The starting design was a 90-residue helical minibinder that rested its first and third helices against a bacterial glutaredoxin domain-containing protein.

Target sequence: MRGGRYVFLNISRPLYSGKAKVEQTTPVIKAYLNPYCPWSPGVRTALDRTGLPYEELDITSDRKAFAEMVAKSRQYASPCVEIDGVMLADVGGAEVEAWLRQRGLPC

Starting design: ENMKERAERIRKPAYRAIRKVKEGKMSKEEAIRLIEKKIKETEKEIKKVKKEIENGKISEDERDRLITDLKVLKANKRLLEFMLEFVKEM

Predicted starting complex, target first:
């Protein structure tokens, strides 16, 4: 299926077997940060509290990361945090924490 | 000037200009001129900070502050340059 901008793929090997199974995957997290931006430390703190791995992308030195952020968020401001395909655009640590709490993720 | 005030002065005018171009409220050419002006202003600031560091009669604390300022200015300049390229391709 093409064209689903927010298609959230949770790829699992188990085929239908007539038994319901709770699939648990580690979320894919990308943080698009300017390392010299005052909002970046709060975002790192929020993500560190999850205990989950995340990829930190420096948008001041990595043109591809900057372009990726702009394409996904449709705006130019950082920080942005993508969690399992959901783009949190122009957020600080408080906004990231609020989103995590709403979804029942550790924070 | 703290880092939040610097972001308001340097980066946010560019963000607003690009949004206005997308909304049809500012021409592409006007946004380019605004961003280019901000880049040149930032280049001037970088040169001034470099000179201040080279002049050598500053305390260790002043030197650390100036080195941090230089890093922040350079990063903001790169972001402005990325934004300029995006506006030119719009």

On helix 1, the binder's Met3, Lys4 and Ala7 met the target loop carrying Pro38 and Trp39, while Tyr15 and Ile18 lay against target Tyr76. Helix 3 ran from target Tyr36 past Ile59 and Thr60 to a target helix, where binder Leu79, Phe82, Met83 and Phe86 gathered around Phe66. All structures and outcomes here came from computational prediction, not measurement, and real binding may differ.

Trial 1 made the substitution M3F, where the binder's methionine lay against target Pro38. Predicted affinity was lower, so the start remained the working design. The phenylalanine left Pro38 and only grazed target Tyr36, suggesting that a rigid ring fitted this spot less well than a flexible chain.

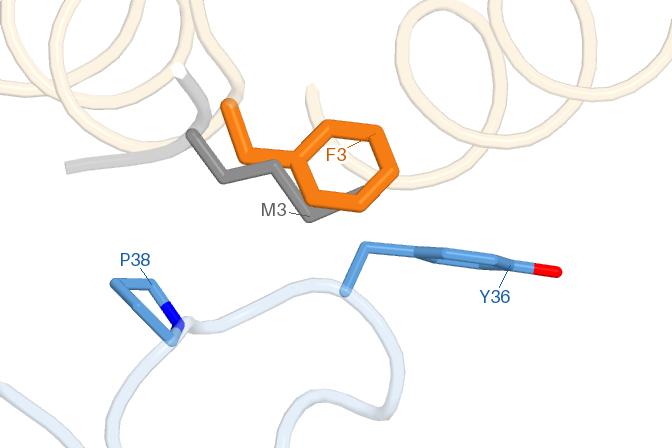
M3F near target Tyr36 and Pro38, with the old side chain in gray, the new one in orange and target residues in blue. These views use one predicted model apiece and draw its polar contacts as dashes; some don't hold up in repeat predictions, and the text doesn't count them.

Trial 2 tested F82A on helix 3, where the ring touched target Thr60, Asp62, Arg63 and Phe66. Predicted affinity was far lower, and the binder could not be placed reliably on the target. A methyl group probably could not replace the broad surface bridging the target's loop and helix.

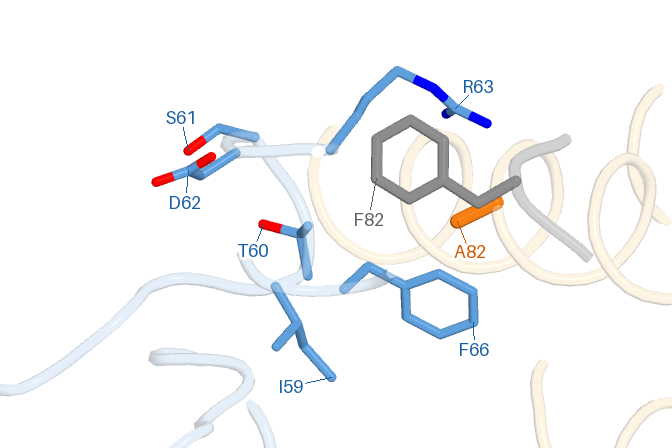
F82A with target Ile59 through Arg63 and Phe66.

In trial 3, I18L altered a helix 1 residue that rested on target Tyr76. Predicted affinity was much higher, and this became the working design. Leucine touched the same tyrosine, so the contacts alone did not explain the gain. Branching farther from the backbone may have improved the fit against the ring, and leucine also generally favors helices.

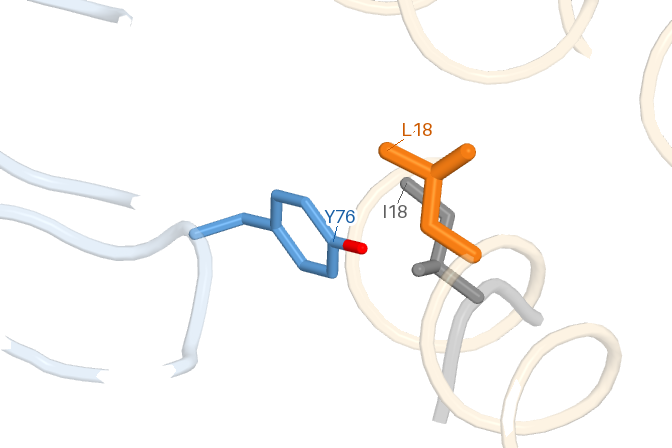
I18L beside target Tyr76.

Trial 4 introduced R19Y next door, where the arginine only brushed target Tyr76. The variant had lower predicted affinity, even though the new ring packed against Tyr76. That added contact left the decline unexplained.

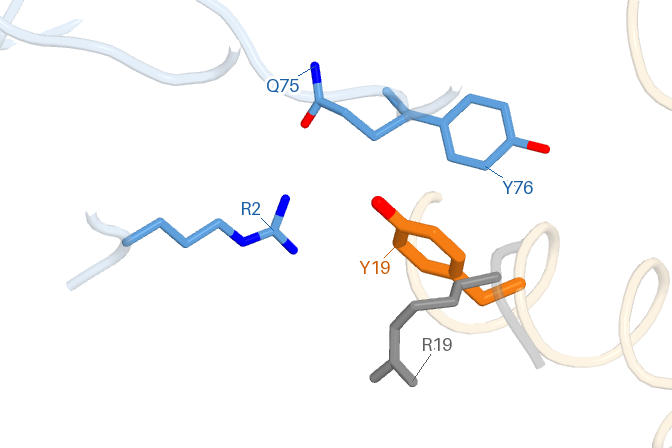
R19Y with target Arg2, Gln75 and Tyr76.

Trial 5 made L79I in the middle of the helix 3 interface, where leucine met target Ile59 and Phe66. Predicted affinity came out far lower. Isoleucine kept both partners and added target Thr60, so the cause may have been shape, since a branch close to the backbone can crowd a tightly packed helix.

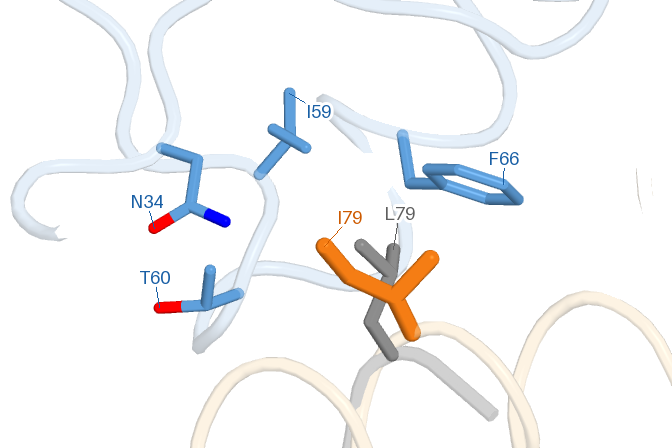
L79I among target Asn34, Ile59, Thr60 and Phe66.

In trial 6, E85L replaced a glutamate that formed a salt bridge with target Arg63. Predicted affinity was about the same, and the substitution was not kept. Leucine lay against Arg63, perhaps making up for the charge pair with nonpolar contact. Elsewhere, binder Lys4 traded target Trp39 for Tyr36, while Met3 and Met83 came away from target Pro38 and Phe66.

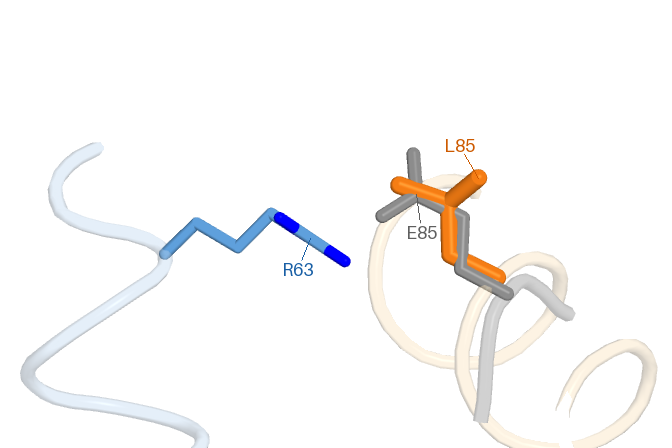
E85L beside target Arg63.

Trial 7 tried K4A, shortening a lysine that lay across target Pro38 and Trp39. Predicted affinity hardly moved, and the working design stayed as it was. Alanine only skimmed Pro38, which suggested that the lysine's contacts had brought little net benefit.

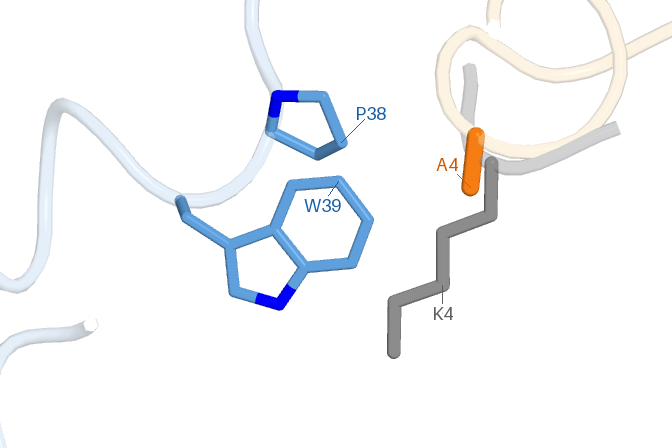
K4A with target Pro38 and Trp39.

Trial 8 combined R19I and R78L. Binder Arg19 had lightly touched target Tyr76, while Arg78 had hydrogen-bonded to the backbone of target Thr60 and leaned on Thr60 and Ser61. The pair gave far lower predicted affinity and no dependable binding arrangement. Leucine's side chain cannot make that hydrogen bond, a plausible cause, though neither substitution was tested alone.

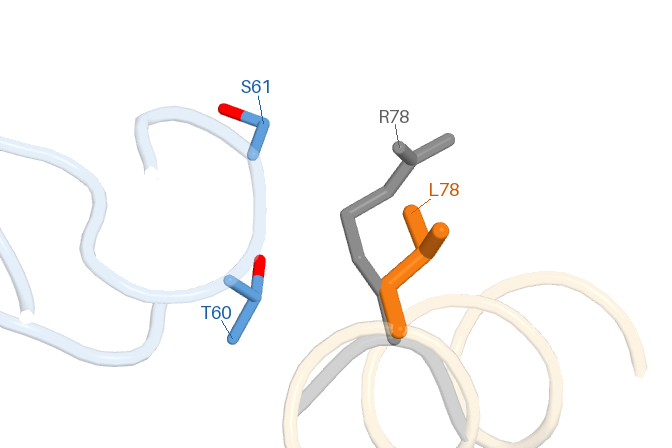
R78L near target Thr60 and Ser61, with the variant overlaid on the earlier design's pose.

Trial 9 paired R78K with L79Q, changing the arginine at target Thr60 and Ser61 and the leucine against target Ile59 and Phe66. Predicted affinity was lower. Lysine still touched Thr60 but lacked the backbone hydrogen bond. Glutamine hydrogen-bonded to target Asn34 and touched Ile59 and Thr60, but left Phe66. The losses apparently outweighed the new polar contacts, which included a salt bridge from binder Glu89 to target Arg63.

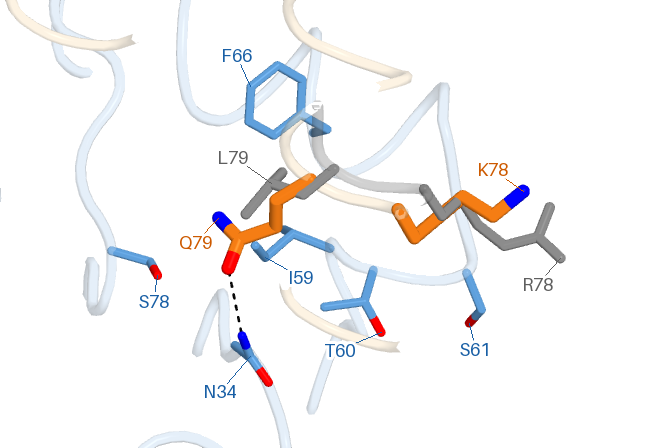
R78K and L79Q with target Asn34, Ile59, Thr60, Ser61 and Phe66.

Trial 10 joined R11M to L79I. Binder Arg11 had sat at the fringe of target Asn34, Cys37, Pro38 and Trp39, and Leu79 against Ile59 and Phe66. Predicted affinity was much lower. Methionine found no lasting partner, and isoleucine met target Asn34, Ile59 and Thr60 but not Phe66, while binder Ala7 gained contact with target Trp39. Given its effect alone, L79I could have accounted for the drop.

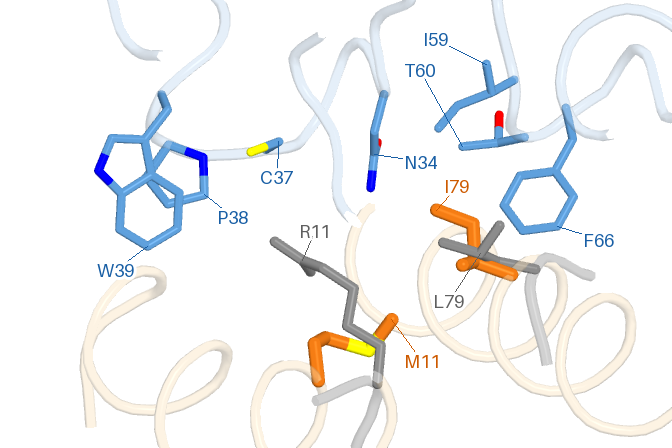
R11M and L79I with target Asn34, Cys37, Pro38, Trp39, Ile59, Thr60 and Phe66.

In trial 11, K22W changed a lysine that grazed target Arg74, and F82K changed the ring spanning target Thr60 through Arg63 and Phe66. The result was far lower predicted affinity, with the binder's position uncertain. Losing the ring and placing a positive charge near Arg63 was a likely cause, consistent with F82A, although the tryptophan may have contributed.

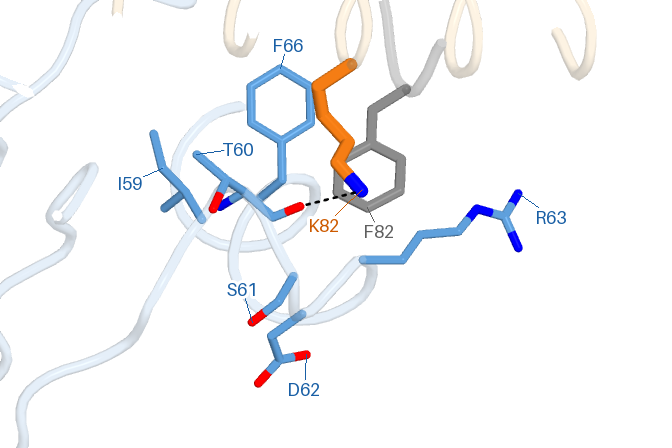
F82K with target Ile59 through Arg63 and Phe66.

Trial 12 made L18F and L79F, at the leucines facing target Tyr76 and target Ile59 and Phe66, respectively. Predicted affinity was far lower, and no reliable complex emerged. One or both rings may have been too bulky for the space that leucine occupied.

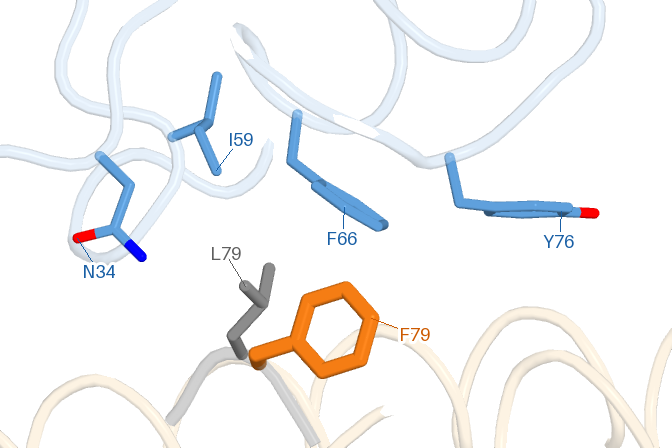
L79F among target Asn34, Ile59, Phe66 and Tyr76.

Trial 13 tested L18V, again at the leucine on target Tyr76. Valine gave much lower predicted affinity. It held no consistent contact with the target, and a new salt bridge between binder Glu89 and target Arg63 did not compensate. The shorter side chain probably could not reach the tyrosine.

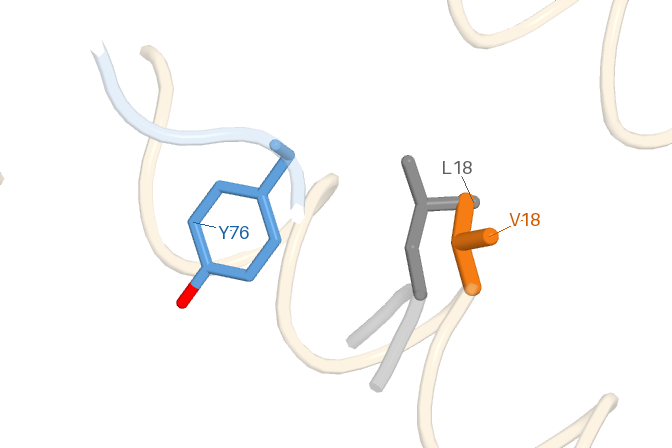
L18V beside target Tyr76.

Trial 14 introduced A75N, where alanine sat against target Tyr36 and Thr60. Predicted affinity was essentially unchanged, and alanine stayed. Asparagine kept those contacts and hydrogen-bonded to target Asn34 and Thr60, while binder Lys4 shifted from target Trp39 to Tyr36 and Met3 left target Pro38. The new bonds may only have repaid the cost of stripping water from the amide.

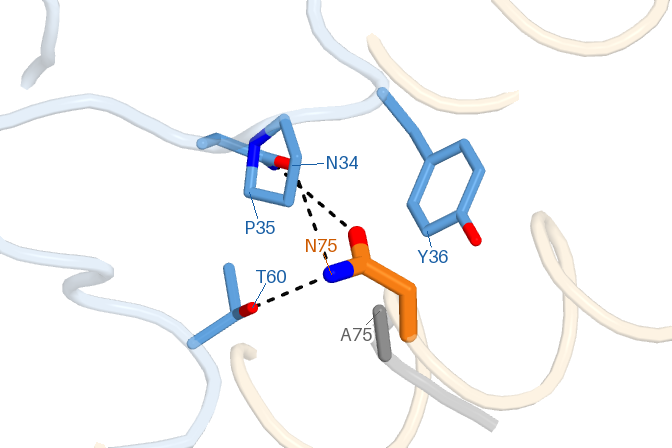
A75N with target Asn34, Pro35, Tyr36 and Thr60.

In trial 15, K4M replaced the lysine lying on target Pro38 and Trp39. Predicted affinity was higher, and the substitution joined I18L in the working design. Methionine settled on target Tyr36 and binder Met90 reached target Tyr76, although Met3 and Met83 loosened from target Pro38 and Phe66. Since alanine had made little difference, the benefit probably came from a long nonpolar chain rather than from removing the charge alone.

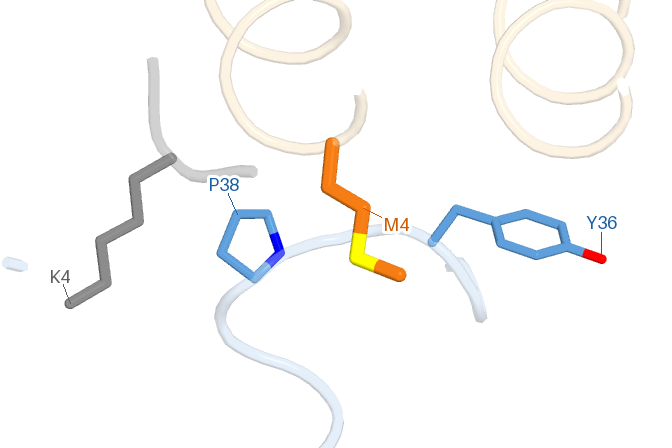
K4M near target Tyr36 and Pro38, with the old binder overlaid on the new pose.

Trial 16 made M83L at a methionine that by then only brushed target Phe66. Predicted affinity stayed level, so the substitution was not adopted. Leucine packed against target Phe66 and Tyr76, but binder Lys22 lost a hydrogen bond to the backbone of target Arg74, and binder Met90 left Tyr76. These changes may have cancelled out.

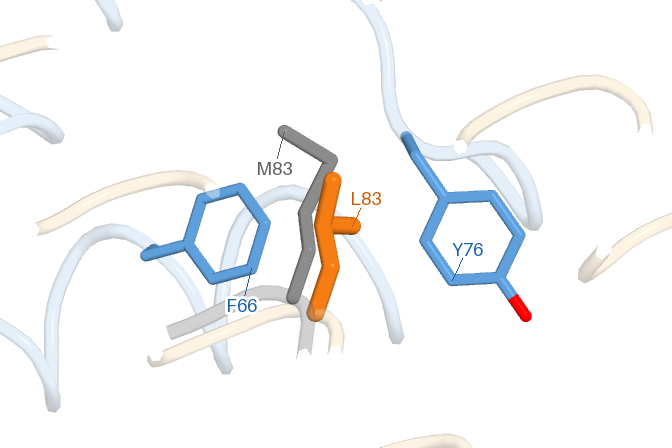
M83L with target Phe66 and Tyr76.

Trial 17 combined F86M and E89V. The phenylalanine had touched target Phe66, Ala67, Val70 and Tyr76, whereas the glutamate had no regular partner. Together they gave higher predicted affinity, and both were kept. Methionine retained all those contacts except Tyr76, and valine made no lasting contact. Binder Met3 replaced Met4 on target Tyr36 and Met83 regained target Phe66, while the Lys22 bond to target Arg74 and the Met90 contact with Tyr76 disappeared. A flexible chain at 86 may have let helix 3 settle better, but the two substitutions' contributions could not be separated.

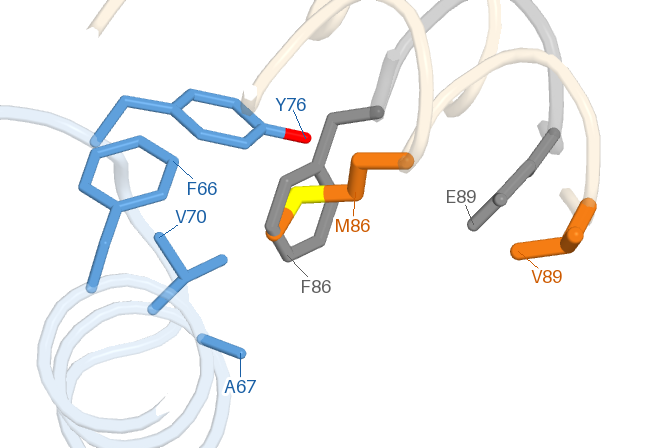
F86M and E89V with target Phe66, Ala67, Val70 and Tyr76.

The best design overall carried K4M, I18L, F86M and E89V. Its predicted affinity was far higher than that of the start, and its interface was modelled with confidence.

Final design: ENMMERAERIRKPAYRALRKVKEGKMSKEEAIRLIEKKIKETEKEIKKVKKEIENGKISEDERDRLITDLKVLKANKRLLEFMLEMVKVM

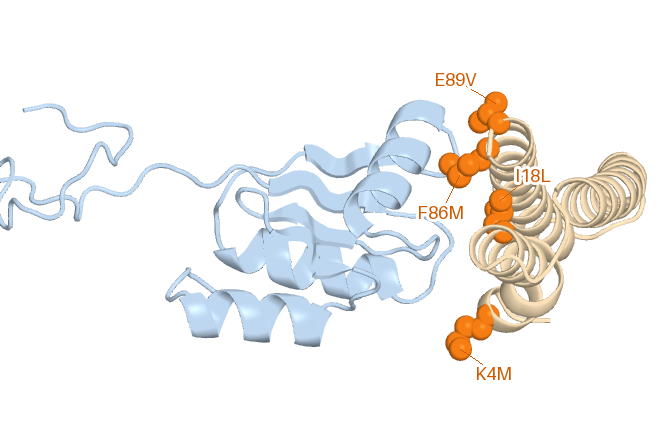
The whole final complex, with the target in pale blue, the binder in pale orange and side chains that differ from the start as orange spheres.

Taken together, the predictions favored a closely fitted, largely nonpolar face. At binder position 18 they preferred leucine against target Tyr76, well ahead of isoleucine or valine. On helix 3 they favored leucine at 79 against target Ile59 and Phe66, and phenylalanine at 82 across Thr60 through Arg63 and Phe66. Arginine at 78, bonded to the target's Thr60 backbone, also appeared worth keeping, though it was only changed in pairs. Methionine suited position 4 near target Tyr36 and Pro38 and, alongside Val89, position 86 on the target helix. Binder Tyr15, Lys71 and Val72 held their contacts from the starting design in the final one but were untested, while positions 75, 83 and 85 each tolerated the substitution tried.

The predictions argued against branching near the backbone at 18 or 79, aromatic rings at both together, loss of the ring at 82, and the aromatic substitutions tried at 3 and 19. Extra hydrogen bonds, salt bridges or packing partners did not reliably raise predicted affinity, and side-chain shape at the central positions seemed to matter more.